Residue swaps in a minibinder against a carboxymuconolactone decarboxylase-like protein

The target is a carboxymuconolactone decarboxylase-like domain-containing protein from Alphaproteobacteria.

Target sequence: MTKDQTTKKAFETAAKLFGGDMPKTGAPKIFGEASFAHIYGEIWPRAGLDLKTRSLITVAALVATNKPEELAIHLKGALNMGWTQDQLAELMLHLSYYAGFPSGIEGAKVLADICRDGG

Starting minibinder: MKLTEPEKAVRAVLSYYDDTDFVNEVFRRLDMSNAEKILDKAIKYTAENPGSDDLEAALDFLRQ

The predicted pose of the binder on its target:
Amino acid sequence: MTKDQTTKKAFETAAKLFGGDMPKTGAPKIFGEASFAHIYGEIWPRAGLDLKTRSLITVAALVATNKPEELAIHLKGALNMGWTQDQLAELMLHLSYYAGFPSGIEGAKVLADICRDGG
Amino acid sequence: MKLTEPEKAVRAVLSYYDDTDFVNEVFRRLDMSNAEKILDKAIKYTAENPGSDDLEAALDFLRQ
Repeated sequence: MTKDQTTKKAFETAAKLFGGDMPKTGAPKIFGEASFAHIYGEIWPRAGLDLKTRSLITVAALVATNKPEELAIHLKGALNMGWTQDQLAELMLHLSYYAGFPSGIEGAKVLADICRDGG
Repeated sequence: MKLTEPEKAVRAVLSYYDDTDFVNEVFRRLDMSNAEKILDKAIKYTAENPGSDDLEAALDFLRQ
């Protein structure tokens, strides 16, 4: 796959995950330039795990590493992939026993905030 | 209104570089009936003109 084809695939894949518009991260452009095409054009489209499953795994990692800004982005993606608010709340409870209750509670708060603000 | 997958991809390209107001205005003024062709053009335009806010230039390019 050429660089142009990988970049196109990355935008198509990210559009599926996020429902259209790319999230605003605030990160300097060099981070996207280094990684965007690889993450969304090569890793996320791999058939070994589907998008919905990869989305849930990504949420779990962000809860466990306490990254609430990125977590908010990927919780919106997980909802768009078809995970329900109840399922994601169950995930936060489950993760509390493996990543610590402060992390799980923070994840639950981020989820509640996203869903309260009208999704 | 539900976007098609190619339309979502065009929004992803434009919103990666530009704000929501710019993207909404492009979508309002552009005929999206051939979104797959527009996707290829949007990728080329944003690669060649990163962060441009020139709406008329973008529309002219995307309409080719």

All structures and binding outcomes here are predicted by computation, not measured.

1. K8W with E36Q is computed to be strongly unfavorable. In the starting design, the first incumbent, binder K8 lies against target loop residues G19 and G20, while binder E36 has no stable partner. The variant cannot be placed reliably on the target. A rigid indole may fit the glycine loop less well than a flexible lysine, though the swaps are not separated.

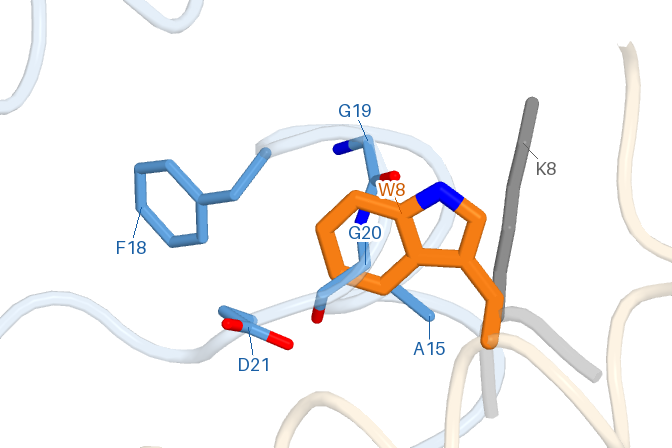
K8W overlaid on the earlier pose near target A15 and F18 to D21, with the old side chain gray, the new one orange and target residues blue. Each close-up shows one of several predicted models, with close polar atoms joined by dashes; the text counts only contacts that most of the models share.

2. S15E, D18S and I43F are together predicted to impair binding severely. Binder S15 touches target D21 and hydrogen-bonds to the target M22 backbone, binder D18 bonds to target K24 through its main chain, and binder I43 meets target K8. No dependable complex emerges, possibly because glutamate brings negative charge beside target D21.

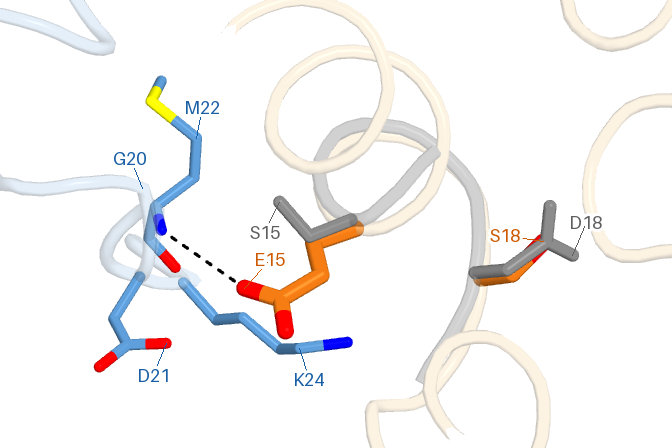
S15E and D18S with target G20, D21, M22 and K24.

3. With E5P and K8W, predicted binding is greatly reduced. Binder E5 only grazes target K16, but proline could disturb the first helix, and tryptophan again replaces the lysine on the glycine loop. The pose is uncertain. Suspicion falls on K8W, shared with design 1 but never tested alone.

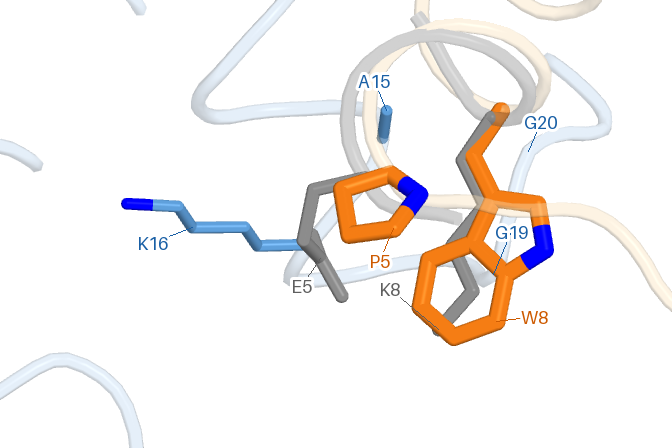
K8W and E5P with target A15, K16, G19 and G20.

4. The design carrying E5I and A12F is far inferior by the score. Binder E5 is peripheral, whereas binder A12 sets its methyl group against target A15 and M22. No trustworthy arrangement is found, and a phenyl ring may be too large for that space.

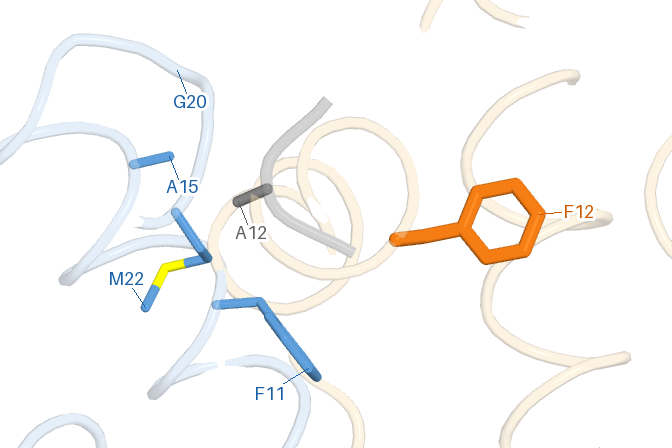
A12F superimposed on the earlier pose with target F11, A15, G20 and M22.

5. E5R, R11Y and T20I are computed to be highly unfavorable. Binder R11 rests on target G20 and forms a salt bridge with target D21, while binder E5 and T20 make only marginal contact. The variant has no reliable placement. Tyrosine cannot supply the charge pair, which is a plausible cause.

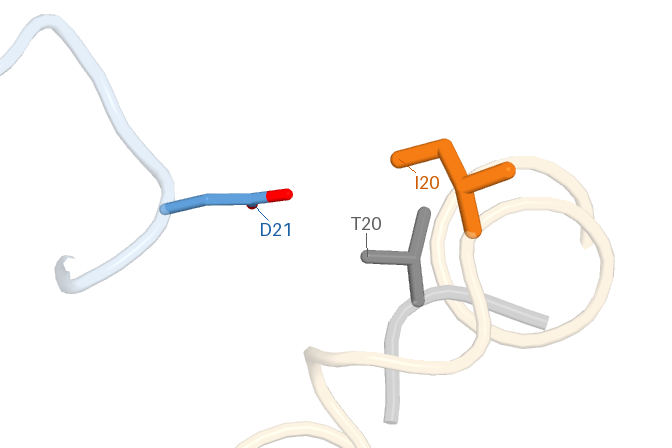
T20I overlaid on the earlier pose beside target D21.

6. Predicted binding falls sharply with V13F, S15M and L39R. In the incumbent, binder V13 meets target F11, binder S15 bonds to the target loop, and binder L39 lies against target K8 and E12. The new complex is ill defined. All three side chains grow, methionine lacks serine's hydroxyl, and arginine may repel target K8, so several explanations are open.

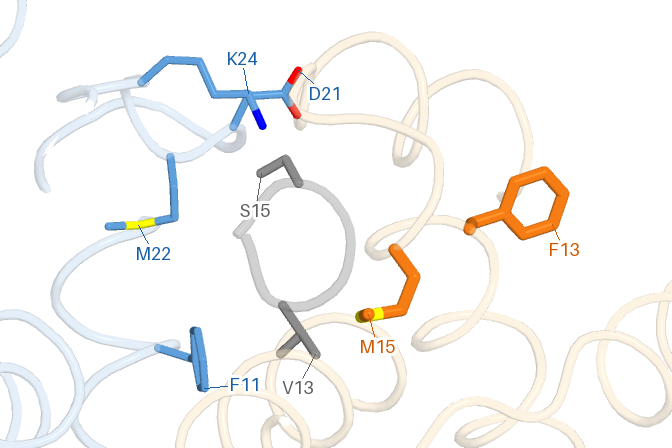
S15M and V13F laid onto the earlier pose with target F11, D21, M22 and K24.

7. V13L, E36D and K44R are predicted to improve binding, and this design becomes the incumbent. Binder L13 keeps valine's hydrophobic contact with target F11. Binder D36 forms a salt bridge with target K8, where the longer glutamate had no stable partner, although it also sits near the like charge of target E12. Binder R44, like the lysine before it, makes no lasting contact.

Elsewhere, binder D40 now nestles against target K8 and binder I43 reaches target T7, while binder L39 leaves target E12. The new salt bridge may contribute, but no swap can be credited alone.

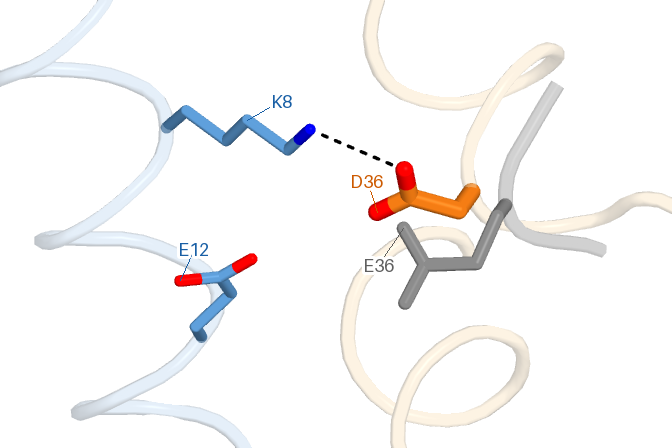
E36D with target K8 and E12.

8. R11N, Y16I and Y17I make a design that is much inferior by the score. Binder R11 pairs with target D21, binder Y16 lies against target F11, M22 and F36, and binder Y17 just brushes target F11. No credible pose results. Removing both the charge and the ring that spans this hydrophobic cluster may cost too much.

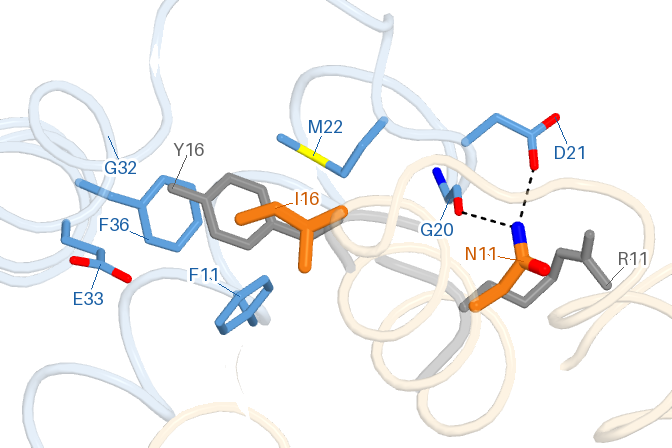
Y16I and R11N with target F11, G20, D21, M22, G32, E33 and F36.

9. K8N, Y16L and D19S are predicted to impair binding markedly. They shorten the side chain on target G19 and G20, remove the ring from the hydrophobic cluster, and alter a residue that scarcely reaches target K24. The placement is unreliable. Leucine is hydrophobic, but may not cover the surface that tyrosine does.

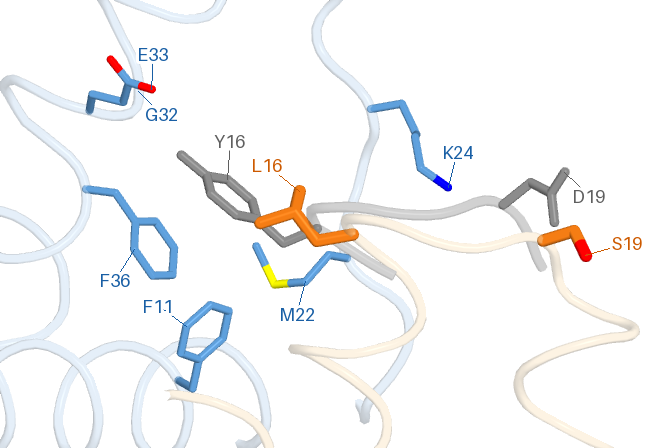
Y16L and D19S with target F11, M22, K24, G32, E33 and F36.

10. The combination of R11Q, D36E and D40G is computed to be very unfavorable. Each replaced residue forms a salt bridge, binder R11 with target D21 and binder D36 and D40 with target K8. The variant finds no settled position. Glutamate at 36 was tolerated in the starting design, so the lost charges at 11 and 40, or glycine's weakening of the third helix, seem likelier causes.

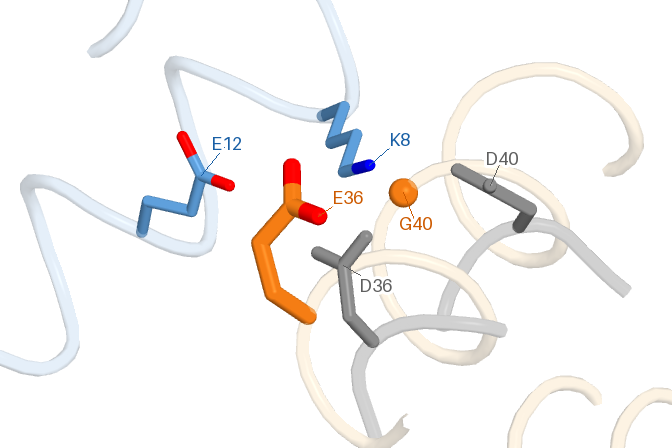
D36E and D40G superimposed on the earlier pose with target K8 and E12.

11. With E5Y, L13M and D36K, predicted binding is heavily reduced. Binder E5 hardly engages the target, and methionine keeps position 13, beside target F11, hydrophobic. Lysine at 36, however, replaces a partner of target K8 with a like charge. Repulsion is a reasonable guess, but the pose is too uncertain to show it.

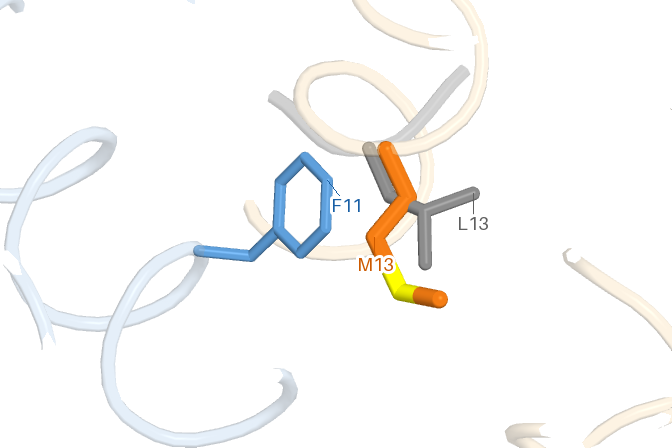
L13M beside target F11.

12. L13I, Y16L and I43E are far inferior to the incumbent by the score. Binder L13 and Y16 both contact target F11, and binder I43 lies along target D4, T7 and K8. No convincing complex is obtained. Besides the missing aromatic ring, a carboxylate near target D4 may be a poor substitute for a nonpolar contact.

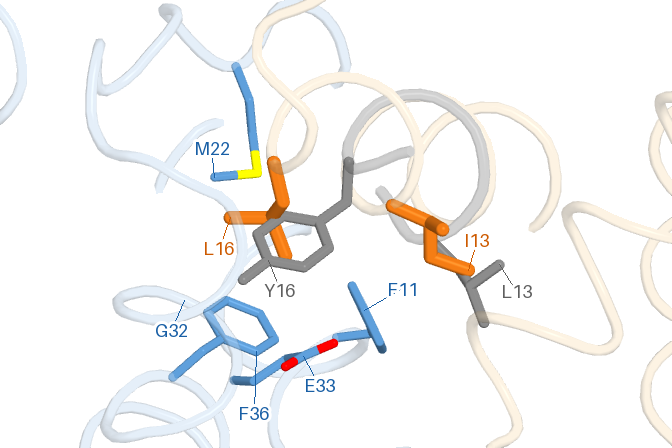
Y16L and L13I with target F11, M22, G32, E33 and F36.

13. Y16F with I43H is predicted to impair binding substantially. Phenylalanine retains the ring that met target F11, M22 and F36, yet the variant cannot be positioned with confidence. The tyrosine hydroxyl may matter, although the contacts show no bond for it, or histidine may fit poorly against the target's first helix.

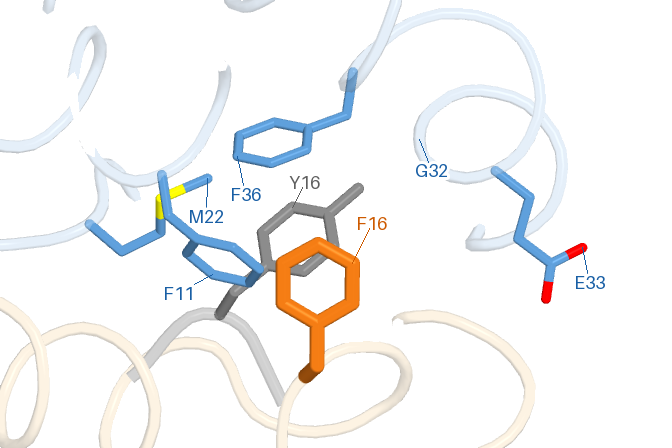
Y16F with target F11, M22, G32, E33 and F36.

14. Predicted binding is improved by D18Y and L30I, which join the earlier swaps in a new incumbent. Binder Y18 keeps aspartate's hydrogen bond to target K24, made through the binder's main chain. Position 30, in a binder loop, has no persistent target contact before or after. Binder Y17 now settles against target F11, while binder D40 loses its close fit to target K8 but keeps the salt bridge. Neither new side chain adds a contact, so the benefit may be indirect.

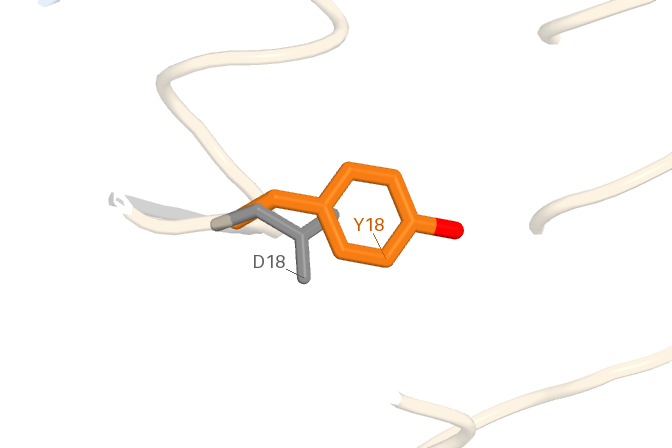
D18Y, with no target residue near enough to be drawn.

15. K8I, S15W and Y16H are computed to be strongly unfavorable. They replace the binder's contact with target G19 and G20, its hydroxyl bond to the target M22 backbone, and its tyrosine on the hydrophobic cluster. No dependable pose remains. Tryptophan may crowd the loop, and histidine may be too polar for the cluster.

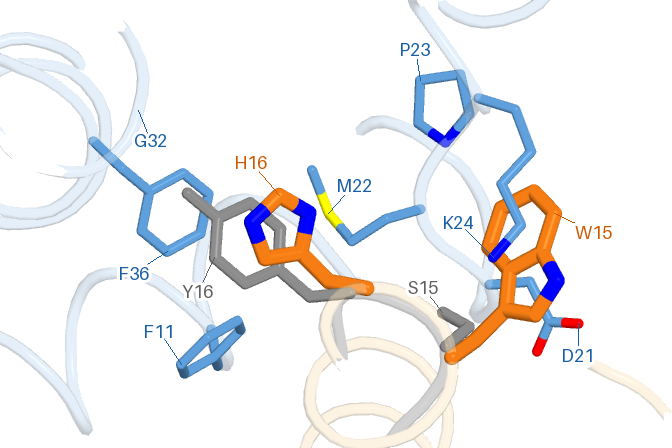
S15W and Y16H overlaid on the earlier pose with target F11, D21 to K24, G32 and F36.

16. A9V with A12L is much inferior by the score. Binder A9 touched target E12, and valine adds target F11 and A15. Binder A12 touched target A15 and M22, and leucine adds target F11, A14, G20 and D21, with a backbone-to-backbone hydrogen bond to G20. Binder R11 also reaches target G20.

However, binder K8 loses target G19, binder S15 loses target D21, and the salt bridge from binder D36 to target K8 breaks. The bulkier side chains appear to gain contacts by shifting the binder away from a better fit.

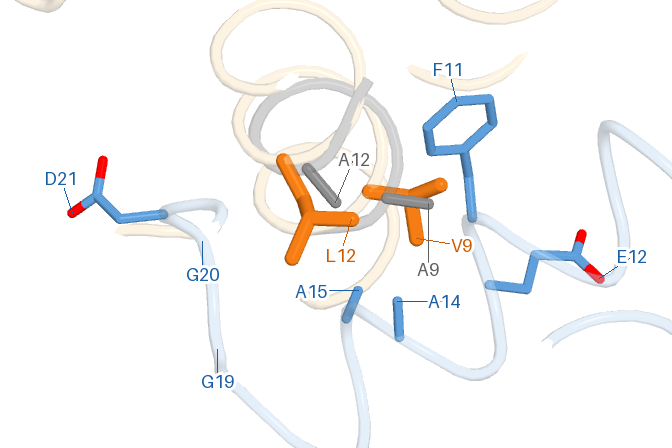
A12L and A9V with target F11, E12, A14, A15, G19, G20 and D21.

17. S15N and D19T are predicted to impair binding greatly. Binder N15 retains the main-chain bond to target K24, but bonds to the backbone of target G20 instead of M22 and no longer touches target D21. Binder position 19 has no stable partner either way. Binder R11 gains contact with target G20 as binder K8 loses it. Serine's short reach probably suits this loop better, though S15N is not isolated.

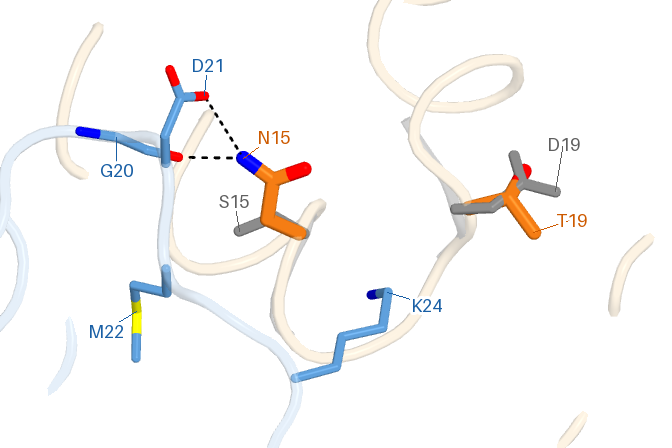
S15N and D19T with target G20, D21, M22 and K24.

The best design overall is design 14, carrying V13L, D18Y, L30I, E36D and K44R. It is far superior to the start by the score, and its interface is predicted with confidence.

Final minibinder: MKLTEPEKAVRALLSYYYDTDFVNEVFRRIDMSNADKILDKAIRYTAENPGSDDLEAALDFLRQ

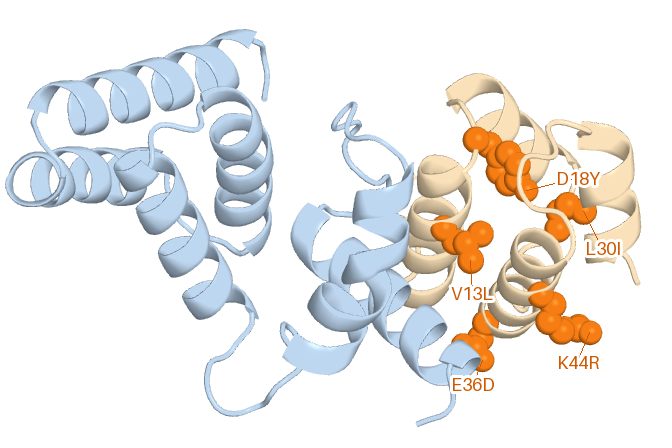
The final complex, with the target pale blue, the binder pale orange and side chains that differ from the start as orange spheres.

Since swaps always came in groups, preferences at single positions are inferences. The predictions favor a first binder helix that covers target F11, M22 and F36 with tyrosine at 16, supported on target F11 by leucine at 13 and tyrosine at 17, with alanines at 9 and 12 allowing a close approach. Along the target loop, they favor lysine at binder position 8 against the glycines, arginine at 11 to pair with target D21, and serine at 15 to bond to the target M22 backbone. The binder's main chain at 15 and 18 holds target K24. On the third binder helix, they favor aspartates at 36 and 40 and nonpolar residues at 39 and 43 around target K8.

The predictions argue against added bulk at binder positions 8, 9, 12 and 15, replacing binder Y16, removing the salt bridges, and placing positive charge near target K8. Extra contacts are not favored when they come at the expense of these interactions.